Interviewer: The target is large ribosomal subunit protein uL22 from Mycoplasma mobile.

Target sequence: MESRATVKVQRISARKARLVADLIRYKSANDALSILYNTNKKASALFIKLLNSAVANAINNHGMNNEKLVVEKVLVNEGPTLKRFQPRSQGRAYSIFKRTSHLEIVLKEK

Starting antibody Fv, with heavy (HC) and light (LC) chains each numbered sequentially: VH: DVQLQESGPSLVKPSQTLSLTCSVTGDSISSRAWSWIRKFPGNRLEYMGYVNSSGNAVYNPSLKSRISITRDTSKNQYYLDLNSVTTEDTATYYCANYAQAYWGQGTLVTVSA VL: DIVLTQSPATLSVTPGNSVSLSCRASQSLQFLVHWYQQKSHESPRLLIKFTDTLASGIPSRFSGSGSGTDFTLSINSVETEDFGMYFCQQVFTQNRTFGGGTKLEIK

This is the structural model for those sequences.
């Protein structure tokens, strides 16, 4: 029995997100949360929110034991690159590309 | 949409088994977890236990020797059996989904000689 | 076992005023606390799930906050329909213990 949570089009590069994802993969949900709170990265806040959503889904829908939840998967996939134009004093605009990522956590009861 | 309704006796003698049924409409009981909760005189709530989506039950440790929670997915019902009751088991019994967003109306069960 | 201590046991308030109800846990529950309202002769009504998420159909004057061991239910501008019992519940363990309740009554 698995519980999952997904968010799409988050303003973080997949490379940066994967660094944090690697820290929590295969940890208990409680240990993963502790790791994230002690990790000072932009991706940590995103994964805290996502992990809490996955835990709530596990408890709310299936009556899983919170103390037995393990992070089975942490998936980071590249999302669309957002294009923006920014005016400059030289009378020209140029493109700014903002990378995004899709993040997913899968929990399993051990 | 989801509705729960308790049914069973309102009076049970000491040492007998209290048996209640929760009938669920608007959702399949096989896909979710389902709970029994009771309220004693004096406004104290006690979580009794639940049956999860796999059909396994988890019980309040204070009741574990006397309680059974089961289900019948073909009838879309789940059940409470509480053995060896005493007057201290007099309470209003509620069924509820595990998220506790949907509750039955409750049924008062009095344990009296 | 986890103990939830609700305070005060009784809170008298004039309608229109705001109140906060406390729930303290004997160990960290992270964010895994629910809040319920129960009026006389009614079933409990889920108000707040997972510390701060308003349940469906609940007025926005209700809110929840806290983490770890200290949790608060706040009611902004209490209405006469809000009087009754309020319970917190931990959902951190499978035992899902309730607090002893706070009675909110008219002053």
């Amino acid at each position: 029995m698995e519980s999952r949570a997904t968010v799409k089009v988050q303003r973080i590069s997949a490379r940066k997100a994967r660094l944090v994802a690697d820290l929590i993969r295969y940890k208990s949900a409680n240990d993963a949360l502790s790791i994230l709170y002690n990790t000072n990265k932009k991706a940590s806040a995103l994964f805290i929110k996502l992990l809490n959503s996955a835990v709530a889904n596990a408890i709310n829908n299936h009556g899983m034991n919170n103390e037995k939840l393990v992070v089975e998967k942490v998936l980071v996939n590249e999302g669309p690159t957002l294009k923006r134009f920014q005016p400059r004093s030289q009378g020209r605009a140029y493109s700014i590309f903002k990378r995004t990522s899709h993040l997913e956590i899968v929990l399993k009861e051990k | 949409d989801v509705q729960l309704q308790e049914s069973g006796p309102s009076l049970v003698k000491p040492s007998q088994t209290l048996s209640l049924t929760c009938s669920v409409t608007g959702d399949s009981i096989s896909s979710r977890a389902w709970s029994w909760i009771r309220k004693f005189p004096g406004n104290r709530l006690e979580y009794m236990g639940y049956v999860n989506s796999s059909g396994n039950a988890v019980y309040n440790p204070s009741l574990k020797s006397r309680i059974s929670i089961t289900r019948d997915t073909s009838k879309n019902q789940y059940y409470l059996d509480l053995n060896s009751v005493t007057t201290e088991d007099t309470a209003t019994y509620y069924c509820a989904n595990y998220a506790q967003a949907y509750w039955g109306q409750g049924t008062l069960v009095t344990v009296s000689a | 076992d986890i103990v939830l201590t609700q305070s005060p046991a009784t809170l008298s308030v004039t309608p229109g005023n705001s109140v906060s109800l406390s729930c303290r846990a004997s160990q960290s529950l992270q964010f895994l606390v629910h809040w319920y309202q129960q009026k006389s002769h009614e079933s409990p009504r889920l108000l707040i799930k997972f510390t701060d998420t308003l349940a469906s159909g609940i007025p926005s004057r209700f809110s929840g906050s806290g983490s770890g061991t200290d949790f608060t239910l706040s009611i902004n501008s209490v209405e006469t329909e809000d009087f009754g019992m309020y319970f917190c519940q931990q959902v951190f363990t499978q035992n899902r213990t309730f607090g002893g309740g706070t009675k909110l009554e008219i002053k």

Designer: All structures and effects here are predicted by a model, with no binding measurements behind them.

Interviewer: The first round is LC Phe50Leu, in CDR-L2, where the ring rests on the target's Ala56 and Asn60. Would it be expected to help or hurt the interaction?

Designer: Hurt, badly. The model cannot place the antibody with confidence, so there are no new contacts to read. Leucine is still hydrophobic, but probably lacks the breadth to cover that stretch of helix.

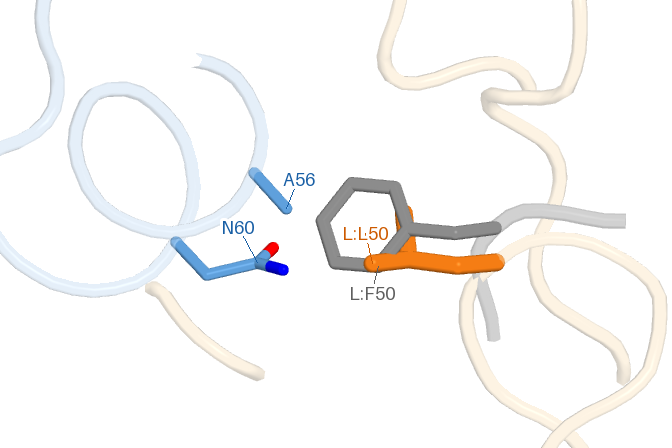
LC Phe50Leu beside target Ala56 and Asn60, with the old side chain gray, the new one orange and target residues blue. In every panel, a dashed line is a polar contact in that particular model; the discussion ignores those that don't recur across predictions.

Interviewer: In CDR-L1, LC Gln30 hydrogen-bonds to target Asn30 and touches target Leu33. Choose a predicted label for LC Gln30Thr: beneficial, detrimental or neutral.

Designer: Beneficial, by a wide margin, and this becomes the incumbent. Threonine gives up the hydrogen bond but keeps the Leu33 contact. LC Phe92 now leans on target Asn30 and forms a backbone hydrogen bond with target Asn66. The shorter side chain may let CDR-L3 settle closer.

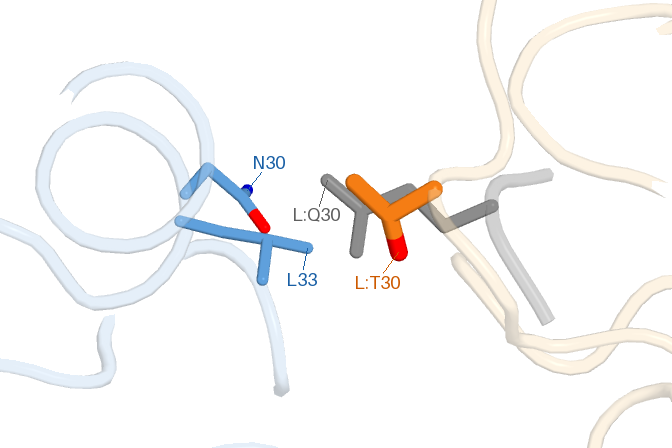
LC Gln30Thr with target Asn30 and Leu33.

Interviewer: LC Phe50Leu comes up again, now alongside LC Thr30, where the ring touches target Ala56, Ile59 and Asn60. Is predicted binding preserved?

Designer: No, it's greatly reduced, and again no reliable pose emerges. The improved CDR-L1 apparently cannot compensate for losing this ring.

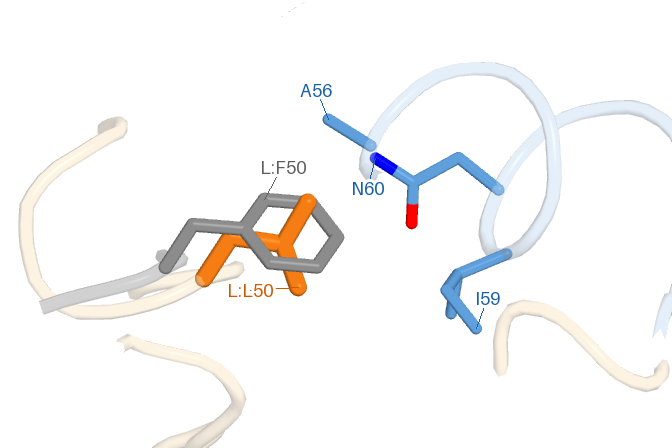
LC Phe50Leu with target Ala56, Ile59 and Asn60.

Interviewer: Next are HC Tyr50Phe and LC Leu32Met together. The CDR-H2 tyrosine grazes target Gly63, while the CDR-L1 leucine sits against target Val55, Ile59 and Asn66. Describe the change in predicted affinity.

Designer: It falls steeply. Yet HC Phe50 lies against Gly63, LC Met32 keeps the leucine's partners, and LC Gln94 gains a hydrogen bond to the Gly63 backbone. The contacts don't explain the drop, and neither replacement can be blamed individually.

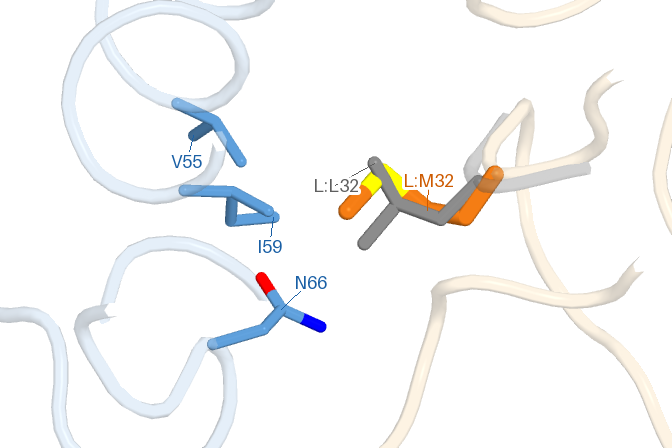
LC Leu32Met with target Val55, Ile59 and Asn66.

Interviewer: In CDR-L3, LC Phe92 has its ring on target Asn30 and its backbone bonded to target Asn66. Would LC Phe92Leu help or hurt in the model?

Designer: Hurt, severely, leaving no trustworthy pose. Leucine has the same backbone groups, so the side chain seems to matter. A broad ring may hold the loop where that bond can form.

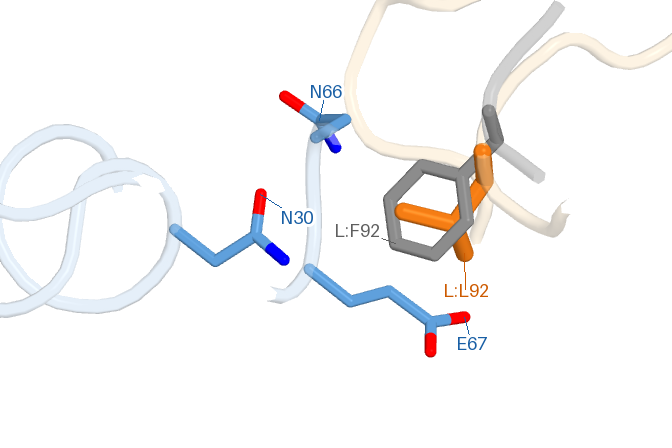
LC Phe92Leu with target Asn30, Asn66 and Glu67.

Interviewer: Take LC Phe92His with LC Thr93His. Phe92 has those same partners, and Thr93 just brushes target Glu67. Which label does the prediction give the pair?

Designer: Strongly detrimental. LC His92 only skims target Asn30, Asn66 and Glu67, without the backbone bond, and LC His93 remains marginal at Glu67. A smaller, more polar ring may be a poor substitute for phenylalanine, though the neighboring replacement could contribute.

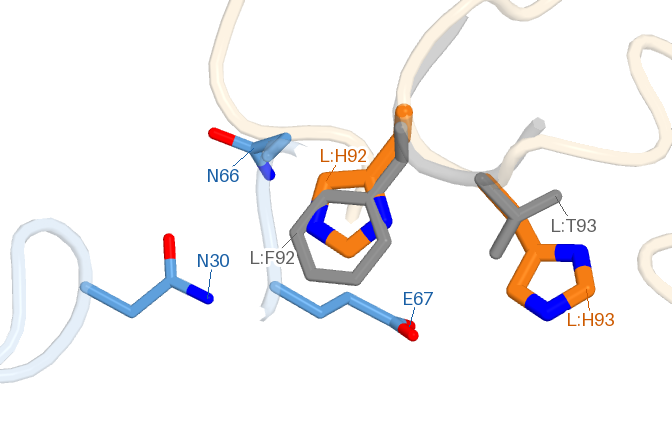
LC Phe92His and Thr93His with target Asn30, Asn66 and Glu67.

Interviewer: LC Phe31, in CDR-L1, lies against target Asn52 and Val55. Does modelled binding survive LC Phe31Met?

Designer: No, it's sharply reduced, and the model finds no convincing arrangement of the complex. A flexible methionine presumably cannot offer the helix the flat, rigid face that phenylalanine does.

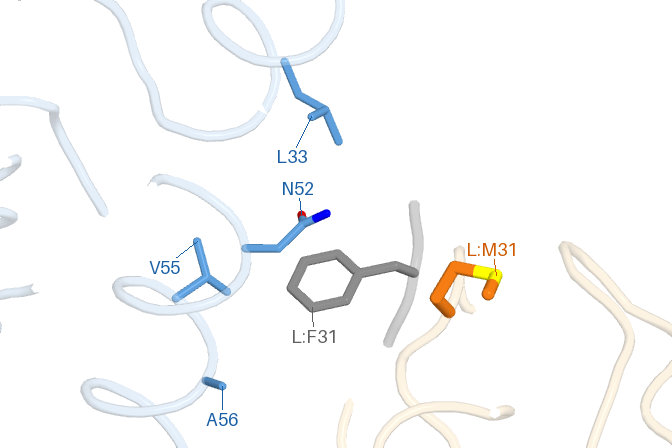
LC Phe31Met with target Leu33, Asn52, Val55 and Ala56.

Interviewer: Now HC Tyr98His comes with LC His34Leu. The CDR-H3 tyrosine contacts target Ile59 and Gly63, and the CDR-L1 histidine has only a glancing contact with target Asn60. What happens to predicted affinity?

Designer: It rises, and both replacements enter the incumbent. HC His98 lightly touches Ile59, Asn60 and Gly63, while LC Leu34 has no lasting contact with the target. Those looser contacts don't account for the gain, and the credit can't be divided.

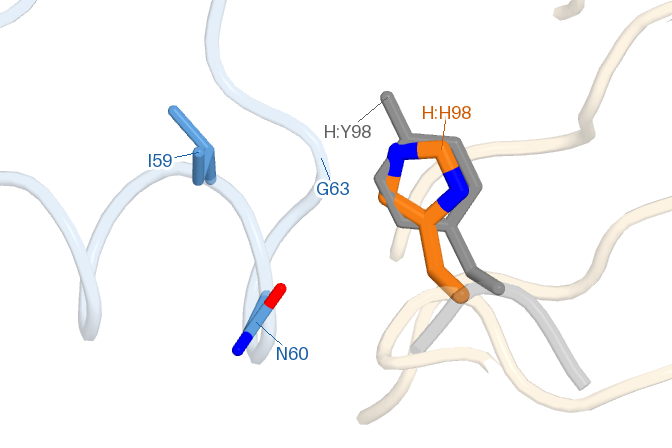
HC Tyr98His with target Ile59, Asn60 and Gly63.

Interviewer: Consider LC Phe31Tyr plus LC Leu32Ser. Phe31 covers target Asn52 and Val55, and Leu32 meets target Val55, Ile59 and Asn66. Is the pair expected to help or hurt?

Designer: Hurt, a great deal. LC Tyr31 shifts to target Leu33, Tyr37 and Asn52, and LC Ser32 makes no consistent contact. Target Asn60 gains contact with HC His98 and a hydrogen bond from LC Arg96, but loses LC Phe50, while LC Phe92 leaves target Glu67. Uncovering the hydrophobic Val55 and Ile59 is a plausible cost, though the replacements aren't separated.

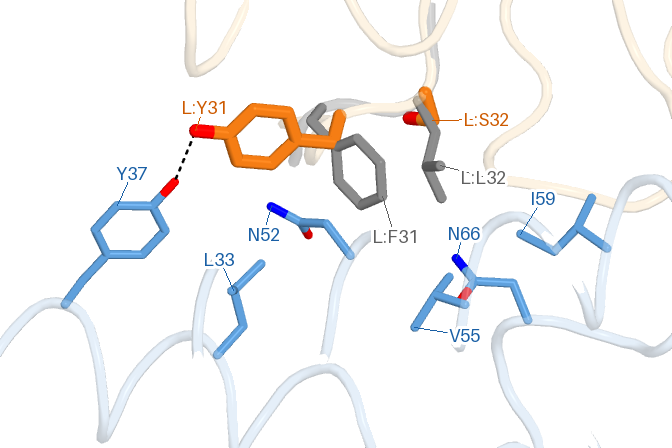
LC Phe31Tyr and Leu32Ser with target Leu33, Tyr37, Asn52, Val55, Ile59 and Asn66.

Interviewer: LC Thr30 rests on target Leu33. Is LC Thr30Trp predicted to be beneficial, detrimental or neutral?

Designer: Detrimental. The tryptophan reaches both Asn30 and Leu33 on the target, but LC Leu32 loses target Val55 and Asn66, and LC Phe92 loses target Asn30. As with glutamine, a larger residue here seems to make its own contacts at its neighbors' expense.

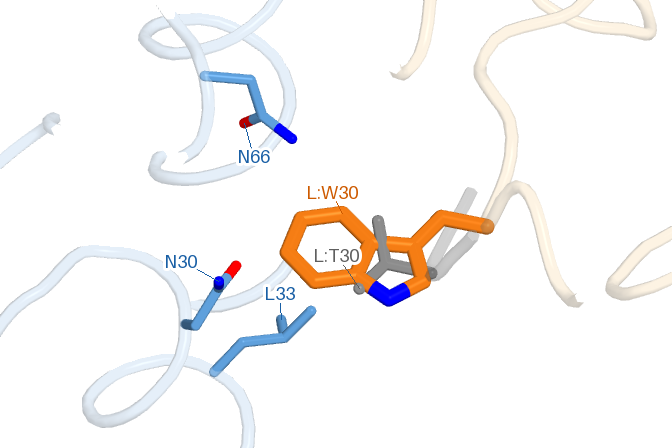
LC Thr30Trp with target Asn30, Leu33 and Asn66.

Interviewer: In the incumbent, LC Phe92 touches target Asn30 and Glu67 and keeps its backbone bond to target Asn66. Is predicted binding preserved with LC Phe92Tyr?

Designer: Yes, essentially preserved, and the incumbent keeps phenylalanine. Tyrosine retains those contacts and adds a hydrogen bond to Asn30, with no clear benefit. The shared six-membered ring is probably what counts, since the new bond may merely replace one with water.

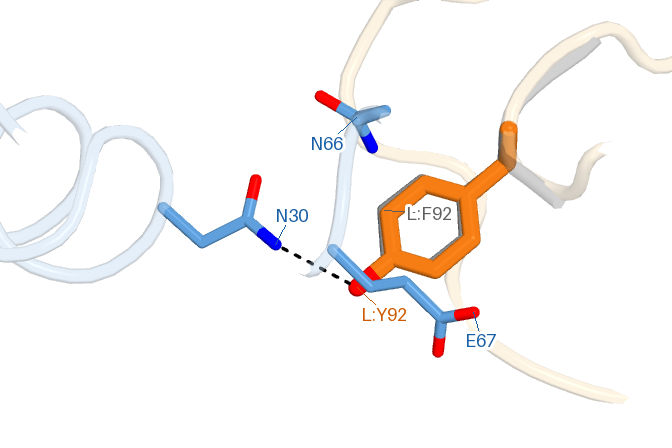
LC Phe92Tyr with target Asn30, Asn66 and Glu67.

Interviewer: HC Ala33, in CDR-H1, sits at the fringe of target Asn61, His62 and Gly63. How does predicted affinity respond to HC Ala33Leu?

Designer: It rises, and the leucine joins the incumbent. Its own contacts remain faint. However, HC His98 now hydrogen-bonds to the target's Ile59 backbone and presses against Asn60, while LC Gln94 loses its hydrogen bond to target Asn65. The benefit looks indirect, perhaps from the added bulk positioning CDR-H3.

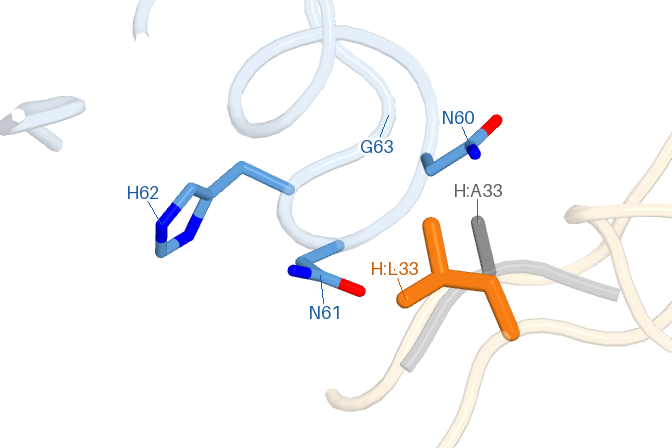
HC Ala33Leu with target Asn60, Asn61, His62 and Gly63.

Interviewer: This round combines LC Phe31Tyr and LC Phe50Leu. The old rings touch target Asn52 and Val55, and target Ala56 and Asn60, respectively. Does the model say help or hurt?

Designer: Hurt, heavily. LC Tyr31 looks well engaged, touching target Leu33, Asn52 and Val55 and hydrogen-bonding to both the side chain and backbone of Asn52. But LC Leu50 keeps only Ala56. That replacement is already very costly alone, so it is the likelier cause, and tyrosine's own effect remains unknown.

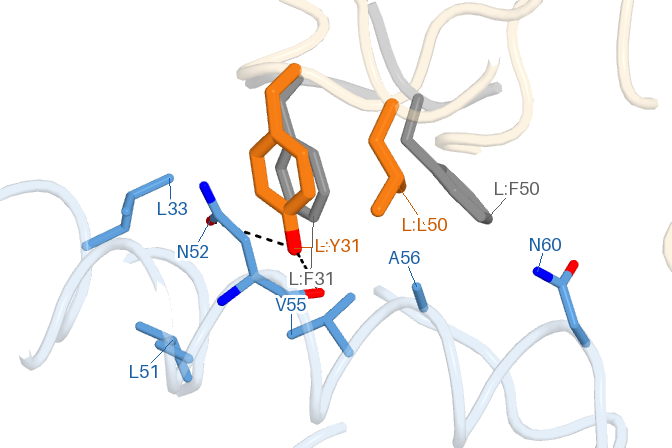
LC Phe31Tyr and Phe50Leu with target Leu33, Leu51, Asn52, Val55, Ala56 and Asn60.

Interviewer: What predicted label fits HC Tyr50Pro with LC Phe50Met? The tyrosine now lies against target Gly63 and hydrogen-bonds to its backbone, and the phenylalanine spans target Ala56 and Asn60.

Designer: Detrimental. HC Pro50 loses steady contact with the target, and LC Met50 holds Ala56 but not Asn60. HC Leu33 picks up target His62, evidently too little to compensate. Either missing ring could be responsible, and proline may also distort the heavy chain's backbone.

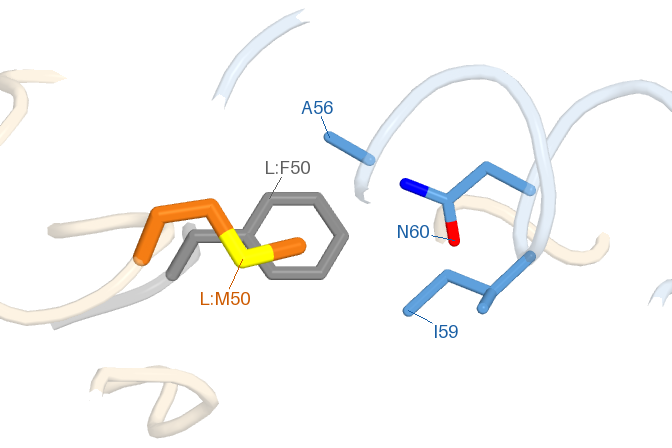
LC Phe50Met with target Ala56, Ile59 and Asn60.

Interviewer: HC His98 bonds to the target's Ile59 backbone and sits against Asn60. Does the HC His98Ile variant retain its predicted binding?

Designer: No, it's reduced. Isoleucine only brushes target Ile59, Asn60 and Gly63. LC Val91 gains contact with Ile59 and LC Arg96 bonds to its backbone, without making up the difference. The position seems to suit a compact ring that can hydrogen-bond, which an aliphatic side chain cannot do.

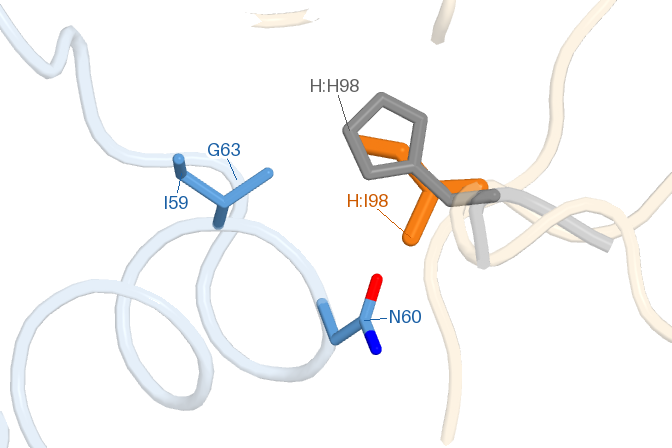
HC His98Ile with target Ile59, Asn60 and Gly63.

Interviewer: Back to LC Phe31, on target Asn52 and Val55. Describe the change in predicted affinity from LC Phe31Trp.

Designer: It falls. Tryptophan touches and hydrogen-bonds to Asn52 but lets go of Val55. New contacts from HC Leu33 to target His62 and from LC Val91 to target Ile59 don't offset that. Aromatic character alone appears insufficient, and phenylalanine's particular shape probably fits against the valine better.

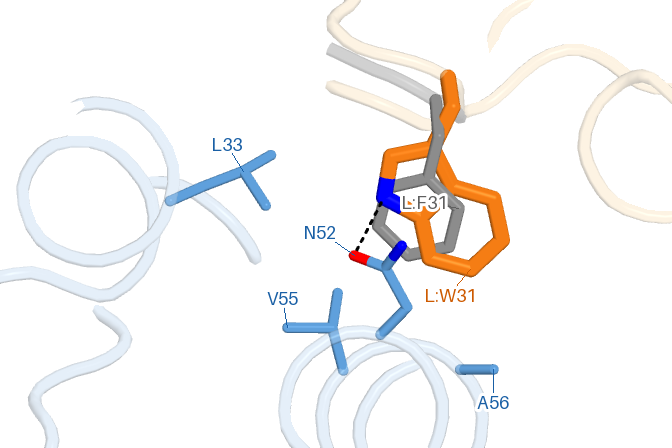
LC Phe31Trp with target Leu33, Asn52, Val55 and Ala56.

Interviewer: LC Thr30Ala is paired with LC Phe50Gly. The threonine contacts target Leu33, and the phenylalanine target Ala56 and Asn60. Would you expect help or harm?

Designer: The prediction is substantial harm. LC Ala30 hardly reaches Leu33, and LC Gly50 has no stable contact with the target. Losing the ring fits the other results at LC position 50, although the alanine may add to the damage.

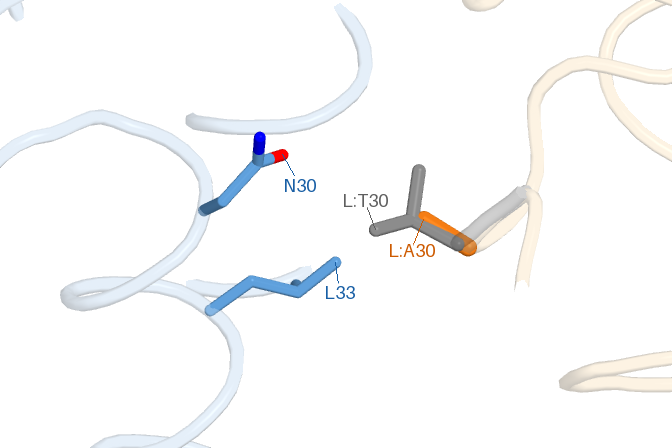
LC Thr30Ala with target Asn30 and Leu33.

Interviewer: Which design comes out best overall?

Designer: The incumbent carrying LC Gln30Thr, LC His34Leu, HC Tyr98His and HC Ala33Leu. Its predicted binding is far better than the starting design's, and its interface is modelled with confidence.

Its sequence is: VH: DVQLQESGPSLVKPSQTLSLTCSVTGDSISSRLWSWIRKFPGNRLEYMGYVNSSGNAVYNPSLKSRISITRDTSKNQYYLDLNSVTTEDTATYYCANHAQAYWGQGTLVTVSA VL: DIVLTQSPATLSVTPGNSVSLSCRASQSLTFLVLWYQQKSHESPRLLIKFTDTLASGIPSRFSGSGSGTDFTLSINSVETEDFGMYFCQQVFTQNRTFGGGTKLEIK

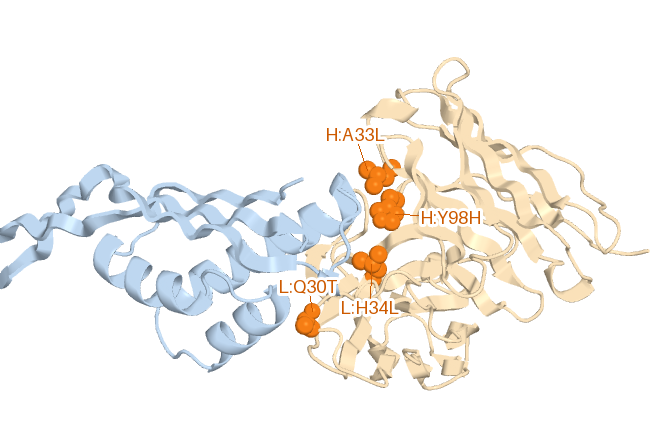
The whole final complex, with the target pale blue, the antibody pale orange and side chains that differ from the start as orange spheres.

Interviewer: What does this target want from a binder?

Designer: The predictions favor close coverage of the helical surface from target Asn52 to Asn60. That means phenylalanine at LC 31 over Asn52 and Val55, and phenylalanine at LC 50 over Ala56 and Asn60. Leucine at LC 32 covers Val55 and Ile59, although it is never replaced alone. Nearby, they favor a compact threonine at LC 30 against target Leu33, and phenylalanine or tyrosine at LC 92, with its ring on target Asn30 and Glu67 and its backbone bonded to Asn66.

On the heavy chain, they favor histidine at 98 bonding to the target's Ile59 backbone, apparently supported by leucine at 33. HC Tyr50 bonds to the backbone of Gly63 in the target's loop, though its importance isn't isolated. HC Ala99 on target Asn60 and LC Gln94 on target Asn65 complete the interface, and neither is varied.

The predictions argue against swapping the light chain's contacting rings for nonaromatic side chains, and against tryptophan at LC 30 or 31. They also discourage chasing an extra hydrogen bond at the cost of packing.